# Reading side-chain changes in a minibinder against PhoU

The target is the phosphate-specific transport system accessory protein PhoU from Alphaproteobacteria: MEKHIVTTYDNDLESLKNNLLEMCVLVEKQLFMSVEILKISNEEKIKKILATENQVNKLELKIREMATNTLSKRQPLADDLRQIIISIKISSIIERIGDHSANIAKRVSQADITPRDYTTDSIFRLGQSVRNIVSLAVNAYSSENEELASSIPVEDKQIDLLYETCFREHIVLMMESYKTIGYLTQMIFISKELERIGDLTKSISKEVLYSLKGKLMKY

The starting design is a 67-residue minibinder: RMKQRFALHVRAVVIRAIEQLETRREAVKGDKKQVASITKSIRGLQRTLKVVDDDIVQIDKEDAAAQ

Predicted structure:
Amino acid sequence: MEKHIVTTYDNDLESLKNNLLEMCVLVEKQLFMSVEILKISNEEKIKKILATENQVNKLELKIREMATNTLSKRQPLADDLRQIIISIKISSIIERIGDHSANIAKRVSQADITPRDYTTDSIFRLGQSVRNIVSLAVNAYSSENEELASSIPVEDKQIDLLYETCFREHIVLMMESYKTIGYLTQMIFISKELERIGDLTKSISKEVLYSLKGKLMKY
Amino acid sequence: RMKQRFALHVRAVVIRAIEQLETRREAVKGDKKQVASITKSIRGLQRTLKVVDDDIVQIDKEDAAAQ
């Protein structure tokens, strides 16, 4: 009689979750560095951000293969099927967050940016807020926290407001001098990359809520 | 939408700057130093305009895929 044996199937689901959480850690670090280089450009960090993209892509592929194998072996019930499905969907969303983080680094590298001379406080506030909401979304997934997941859309409204402020501020600065337009255009597109990351966290929260309750959450 | 409006605003600012510099270049056409400096600035803004237009195409693709 065996009362505490964890089945091979339960181990497969836990391994899938652990690999997805590893991917999240890499992308959170990638995003952190992408916000830091806006203050002080750093070629070593830029190279590391871009190199991390390969690791993230490999983990996404691994998660897809693990999910496929689990489906083929186990014929899961509806709740477990939802867990496997959201692992695929969330890994795709996390990869997209990594792509946007890499795009920030590419723009910094190409624009010959001197952030201290032209960077506004609003883009740094936006960057920090986006890092925070990504952390909250990952935590909602890892801890299976319905309340935290439900709060993400409200938190993203603050991201939207910061983005609008950042956009207006940079447009005004562009209109003051044509010599700054090239640089400020890049900063605006960087702020857009950050805003898109914020939008993606709502997609994570929807998948978390779907898996926990089988409910459709409107956003 | 805010996403489409943002890109169109940036584009309009760049185009207006190019047009103002073209007018200024014509006004100083007898001054070779100023003509050369303004021409360099116009080329820089034209490269920026291409970046903006490429990003508009990419934004439209991403918006379509999200639907």
């Amino acid at each position: 009689m065996e009362k505490h044996i964890v089945t091979t199937y339960d181990n497969d689901l836990e391994s899938l979750k652990n690999n997805l959480l590893e991917m999240c850690v890499l992308v959170e670090k990638q995003l952190f560095m992408s916000v830091e280089i806006l203050k002080i450009s750093n070629e070593e960090k830029i190279k590391k951000i871009l190199a991390t993209e390969n690791q993230v892509n490999k983990l996404e592929l691994k998660i897809r293969e693990m999910a496929t194998n689990t489906l083929s072996k186990r014929q899961p019930l509806a709740d477990d099927l939802r867990q496997i499905i959201i692992s695929i969907k969330i890994s795709s969303i996390i990869e997209r967050i990594g792509d946007h983080s890499a795009n920030i680094a590419k723009r910094v590298s190409q624009a010959d940016i001197t952030p201290r001379d032209y960077t506004t406080d609003s883009i740094f506030r936006l960057g920090q807020s986006v890092r925070n909401i990504v952390s909250l979304a990952v935590n909602a997934y890892s801890s299976e926290n319905e309340e935290l997941a439900s709060s993400i859309p409200v938190e993203d409204k603050q991201i939207d407001l910061l983005y609008e402020t950042c956009f207006r501020e940079h447009i005004v600065l562009m209109m003051e001098s044509y010599k700054t337009i090239g640089y400020l255009t890049q900063m605006i597109f960087i702020s857009k990359e950050l805003e898109r990351i914020g939008d993606l966290t709502k997609s994570i929260s929807k998948e978390v809520l779907y898996s926990l309750k089988g409910k459709l959450m409107k956003y | 939408r805010m996403k489409q409006r943002f890109a169109l605003h940036v584009r309009a600012v760049v185009i207006r700057a190019i047009e103002q510099l073209e007018t200024r270049r014509e006004a100083v056409k007898g001054d070779k130093k100023q003509v050369a400096s303004i021409t360099k600035s116009i080329r820089g803004l034209q490269r920026t305009l291409k970046v903006v237009d490429d990003d508009i195409v990419q934004i439209d693709k991403e918006d379509a895929a999200a639907q």

The site is a helical surface of PhoU, where Phe167, Met174, Met175, Tyr178, Ile181, Ile188 and Phe189 form a largely nonpolar patch, accompanied by charged residues such as Arg107, Lys192 and Arg196. The binder lays two helices against it. Below, residues numbered above 100 belong to the target, and all others to the binder. Every structure and binding effect here comes from computation, not measurement.

## Trial 1: p.Val14Lys and p.Thr48Met

Binder Val14, in the first helix, grazes target Met174, Ile181 and Thr185, while Thr48, in the second, rests on Thr185. What happens when they become lysine and methionine?

Predicted binding is weaker, so the start remains the working design. The variant cannot be placed reliably. A charge beside nonpolar residues or crowding at Thr185 could be responsible.

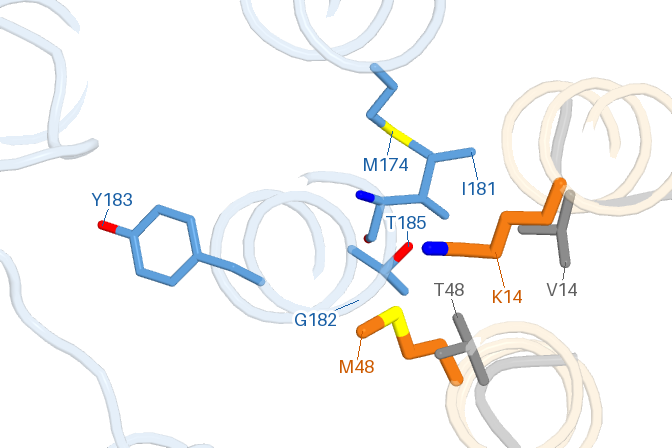
Changes p.Val14Lys and p.Thr48Met are overlaid on the earlier pose near Met174, Ile181 and Thr185, with old side chains gray, new ones orange and target residues blue. Dashes in these pictures mark polar contacts in a single prediction; the description keeps to bonds found in a majority of the models.

## Trial 2: p.Phe6Val

In the binder's first helix, Phe6 lies against target Phe167. How does the smaller valine compare?

The change is predicted to be neutral and is not kept. Valine contacts both Tyr163 and Phe167, suggesting that packing here does not require a ring.

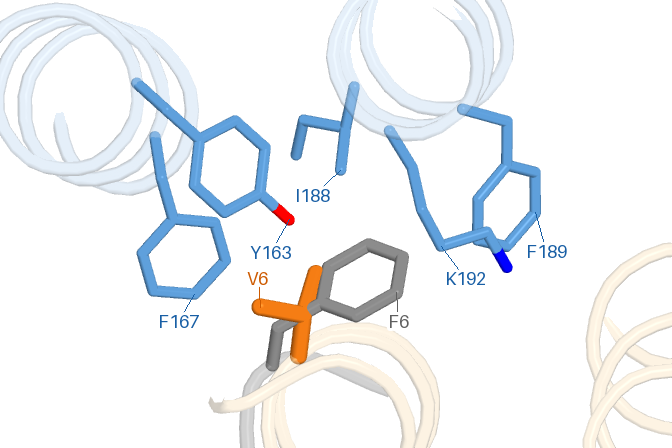
The change p.Phe6Val is shown beside target Tyr163 and Phe167.

## Trial 3: p.Phe6Glu and p.Arg16Tyr

What if that same Phe6 on target Phe167 becomes glutamate, while Arg16, brushing Met175 farther along the helix, becomes tyrosine?

The pair scores below the working design and is dropped. No dependable pose emerges. A carboxylate probably suits the aromatic patch poorly, although the tyrosine may contribute too.

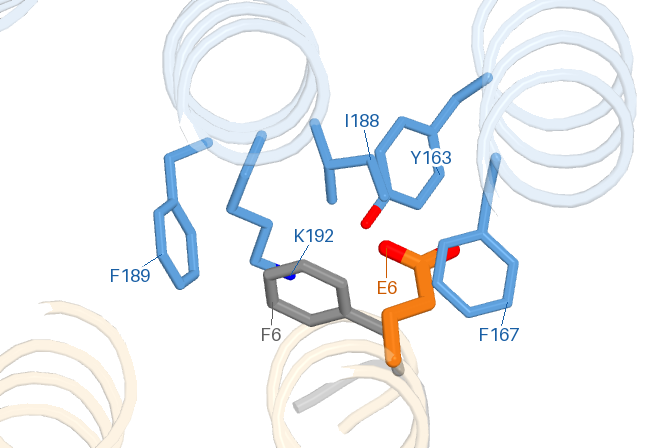
The change p.Phe6Glu is overlaid on the earlier pose near target Tyr163 and Phe167.

## Trial 4: p.Leu45Pro

Binder Leu45 sits in the second helix against target Ile181. What does proline do there?

It is predicted to be harmless, though leucine stays. Proline still meets Ile181, and other contacts shift: target Tyr178, for example, loses Ser41 but gains packing from Ala17 and a hydrogen bond from Gln20. Proline usually strains a helix, but the retained nonpolar contact and this rearrangement may compensate.

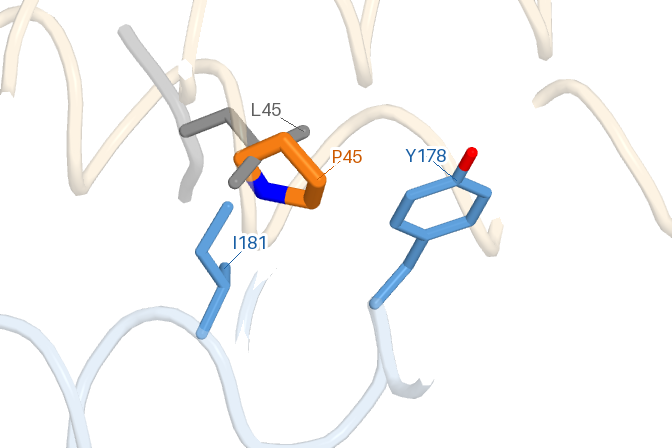
The change p.Leu45Pro appears with target Tyr178 and Ile181.

## Trial 5: p.Leu45Ser

And if serine takes the place of Leu45 against target Ile181?

Computed binding goes down, and leucine again stays. The binder's placement is uncertain. Since proline is tolerated, the likely problem is that a small polar side chain gives Ile181 too little nonpolar surface.

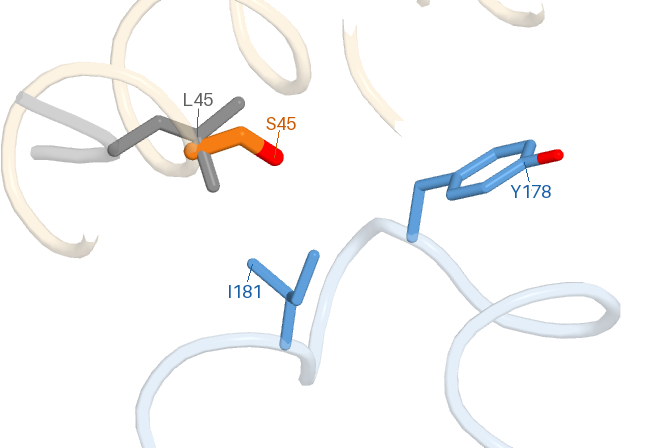
The change p.Leu45Ser appears with target Tyr178 and Ile181.

## Trial 6: p.Val13Trp and p.Ser41Trp

Val13 in the binder's first helix nestles against target Met174 and Met175, and Ser41 in the second meets Tyr178. How does tryptophan fare at both positions?

Together the changes are predicted to be deleterious, and neither is kept. There is no trustworthy pose to inspect. Either large ring might overfill a space that held a small residue.

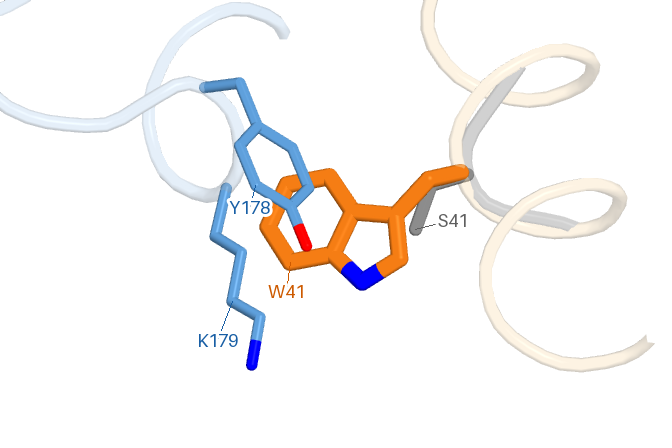
The change p.Ser41Trp is overlaid on the earlier pose near target Tyr178 and Lys179.

## Trial 7: p.Asp55Glu

Binder Asp55, in the second helix, forms a salt bridge with target Arg107 and touches Phe189. Does lengthening it by one methylene matter?

Predicted binding is far stronger, and this becomes the working design. Glu55 keeps both contacts and adds packing and a salt bridge with Lys192, despite approaching the like-charged Glu193. Binder Glu62 also pairs with Lys192, and Lys3 meets Tyr163. The extra reach probably lets one carboxylate serve two positive partners.

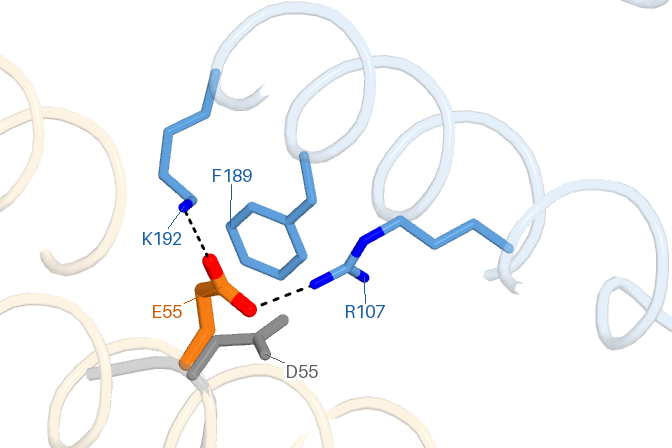
The change p.Asp55Glu is shown among target Arg107, Phe189 and Lys192.

## Trial 8: p.Leu45Phe and p.Glu62Asp

Along the second helix, Leu45 covers target Ile181, and Glu62 forms salt bridges with Lys192 and Arg196. What follows from enlarging the first and shortening the second?

The variant scores far below the working design and is set aside, with no reliable pose. Phenylalanine may crowd Ile181, or aspartate may fall short of its partners; this trial cannot separate the two.

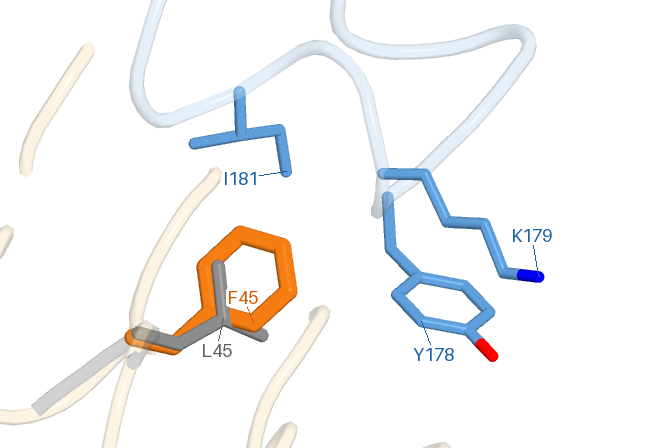
The change p.Leu45Phe is overlaid on the earlier pose near target Tyr178, Lys179 and Ile181.

## Trial 9: p.Val51Leu

Binder Val51, in the second helix, leans on target Phe189. What does the longer leucine bring?

It is predicted to be harmful, so valine remains. Leucine only skims Gln186 and Phe189. Binder Phe6 picks up Phe189 and Lys192, while Lys3 loses contacts with Tyr163, Lys192 and Glu195. Leucine's shape may fit less well and shift how the binder sits.

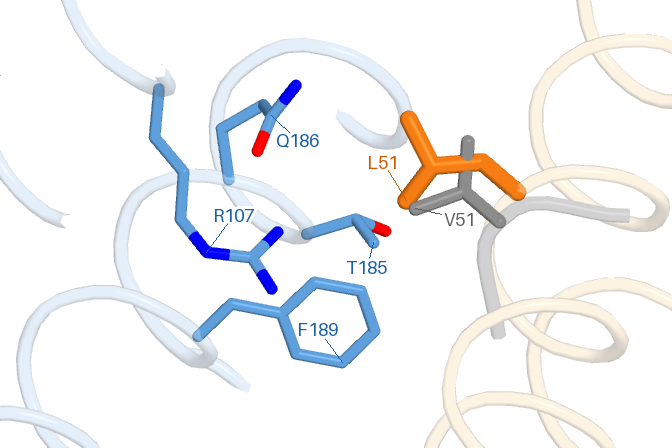
The change p.Val51Leu appears near target Gln186 and Phe189.

## Trial 10: p.Lys3Tyr

Early in the first helix, Lys3 lies against target Tyr163, Lys192, Glu195 and the like-charged Arg196, forming salt bridges with Glu195 and Asp199. How does an uncharged tyrosine compare?

Computed binding goes up, and Tyr3 joins the working design. It keeps the same packing partners and replaces the salt bridges with hydrogen bonds. It plausibly relieves repulsion from Arg196 while still satisfying both acids.

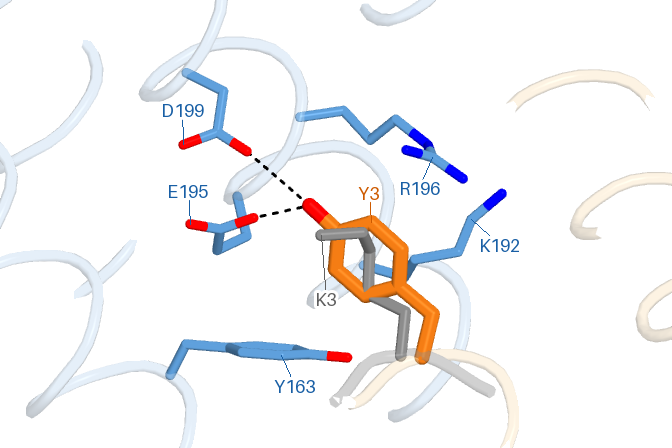
The change p.Lys3Tyr is shown among target Tyr163, Lys192, Glu195, Arg196 and Asp199.

## Trial 11: p.Tyr3Phe

Binder Tyr3 now hydrogen-bonds to target Glu195 and Asp199. What happens without its hydroxyl?

Predicted binding is weaker, and tyrosine is retained. Phenylalanine rests on Phe189 and Lys192 without those hydrogen bonds, and binder Ile59 and Glu62 lose packing against Lys192 and Arg196, respectively. A bulky ring may need a polar tip to sit well among these charges.

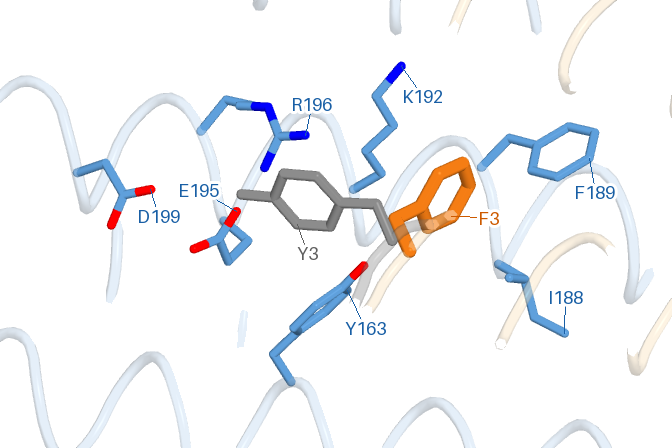
The change p.Tyr3Phe appears with target Phe189, Lys192, Glu195 and Asp199.

## Trial 12: p.Glu55Thr

Binder Glu55 spans target Arg107 and Lys192 and touches Phe189, close to the negative Glu193. How does a short, uncharged threonine fare?

Computed binding goes down sharply, so glutamate stays. Threonine hydrogen-bonds to Arg107 and still touches Phe189, but both salt bridges disappear, as does the one between Glu62 and Lys192. Taken with aspartate's result, this suggests that both charge and reach matter.

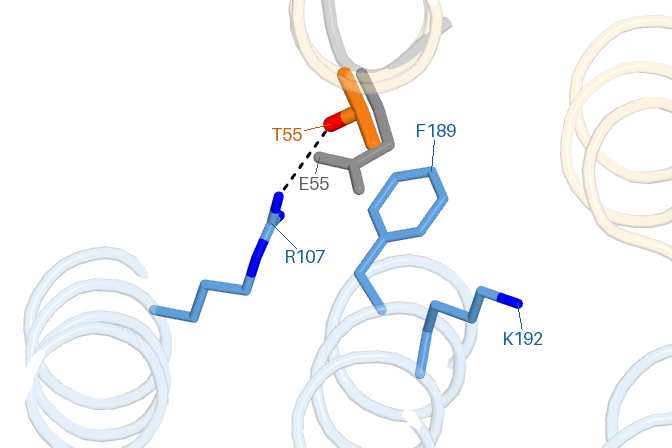
The change p.Glu55Thr is shown among target Arg107, Phe189 and Lys192.

## Trial 13: p.Arg1Ser and p.Tyr3Ala

Arg1, in the binder's opening loop, forms salt bridges with target Glu195 and Asp199. Tyr3 hydrogen-bonds to the same acids and lies against Tyr163, Lys192 and Arg196. What if both side chains shrink?

The pair scores above the working design and is carried forward. Ser1 only brushes Arg196, Ala3 grazes Tyr163, Lys192 and Arg196, and binder Met2 moves from Glu164 to Asp160. These contacts do not explain the gain, and neither change can be credited alone.

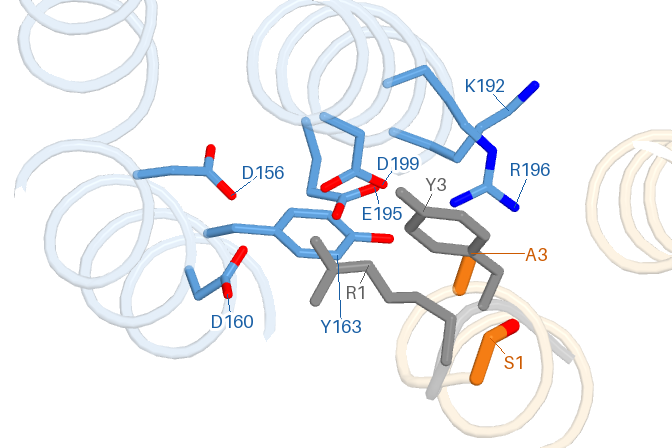
Changes p.Arg1Ser and p.Tyr3Ala appear near target Tyr163, Lys192, Glu195, Arg196 and Asp199.

## Trial 14: p.Ala7Asp

Binder Ala7, in the first helix, makes only glancing contact with target Phe189. Does aspartate make a difference?

It is predicted to be strongly deleterious, and alanine stays. Asp7 finds no stable target partner, and contacts nearby rearrange, with Met2 and Phe6 both leaving Tyr163. An unpaired charge near a nonpolar surface may be costly enough to displace this end of the helix.

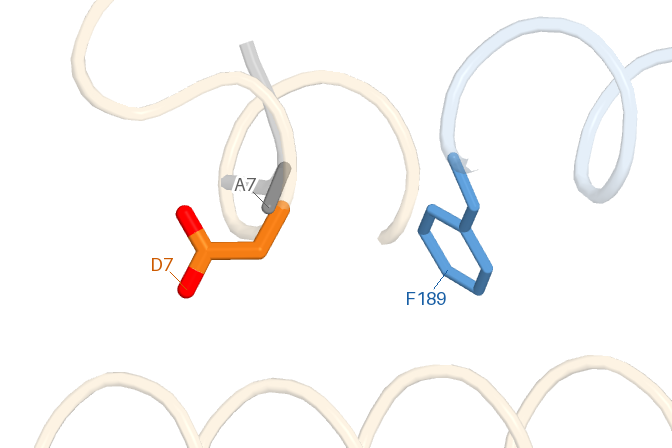
The change p.Ala7Asp is shown with target Phe189.

## Trial 15: p.Phe6His and p.His9Ile

In the first helix, Phe6 now contacts target Tyr163, Glu164 and Phe167, and His9 rests on Phe167 and Ile171. How do histidine and isoleucine compare?

The pair is predicted to be neutral and is not adopted. Both positions keep their packing partners, and His6 adds hydrogen bonds to Tyr163 and Glu164. Binder Arg5 pairs with Glu164 and Ala7 settles on Phe189, while Val13 loses Met175. The new polar contacts may only repay the cost of shedding water.

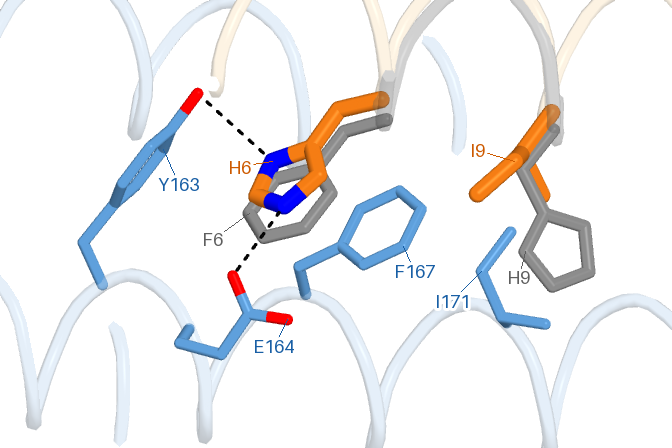
Changes p.Phe6His and p.His9Ile appear beside target Tyr163, Glu164, Phe167 and Ile171.

## Trial 16: p.Ile59Val

Binder Ile59, in the second helix, skims target Lys192 and Arg196. What does trimming it to valine do?

Predicted binding is about the same, and isoleucine remains. Valine lies against Lys192, so this seemingly peripheral position accommodates either side chain.

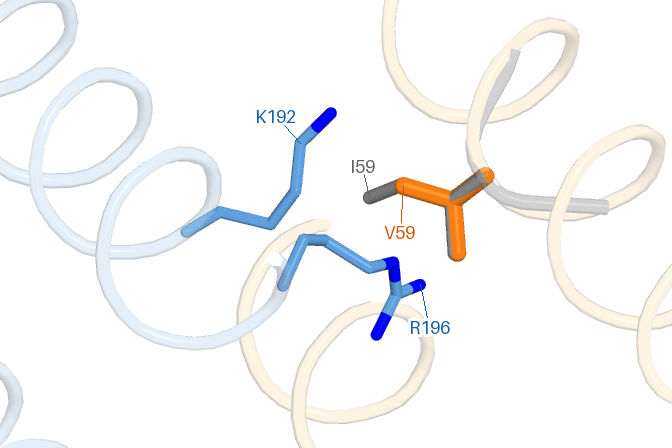
The change p.Ile59Val is shown near target Lys192 and Arg196.

## What the predictions favor

The best design carries p.Arg1Ser, p.Lys3Ala and p.Asp55Glu relative to the start, and its predicted binding is far stronger, with a confidently modelled interface: SMAQRFALHVRAVVIRAIEQLETRREAVKGDKKQVASITKSIRGLQRTLKVVDDEIVQIDKEDAAAQ

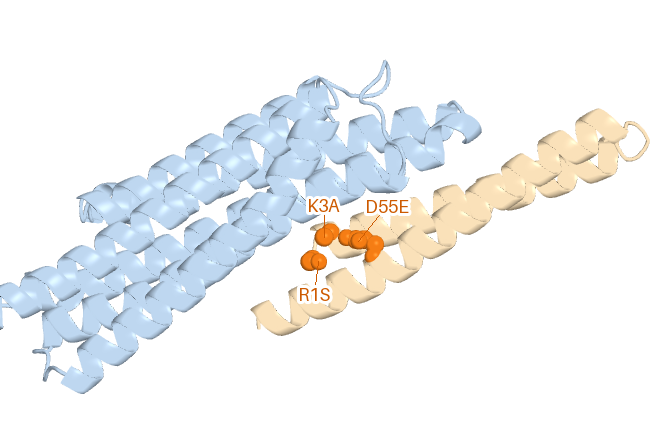
The final complex shows PhoU in pale blue and the binder in pale orange, with side chains that differ from the start as orange spheres.

The predictions most clearly favor a long acidic side chain at binder position 55, where glutamate reaches target Arg107 and Lys192 and scores far above aspartate or threonine. Binder Glu62 and Asp63 extend this charged network to Arg196, though neither is tested alone.

Across the nonpolar patch, the modelled interface rests on binder Phe6, His9, Val10, Val13 and Leu21 in one helix, and Ser41, Leu45, Thr48, Val51 and Val52 in the other. Position 51 favors valine over leucine, position 45 accepts leucine or proline but disfavors serine, and position 6 tolerates several uncharged shapes. At position 3, tyrosine scores above lysine and phenylalanine, yet alanine together with Ser1 scores higher still, so the hydrogen bonds there appear dispensable.

The predictions argue strongly against aspartate at position 7. More tentatively, because the evidence comes from paired changes, they also discourage adding charge or bulk along the nonpolar patch.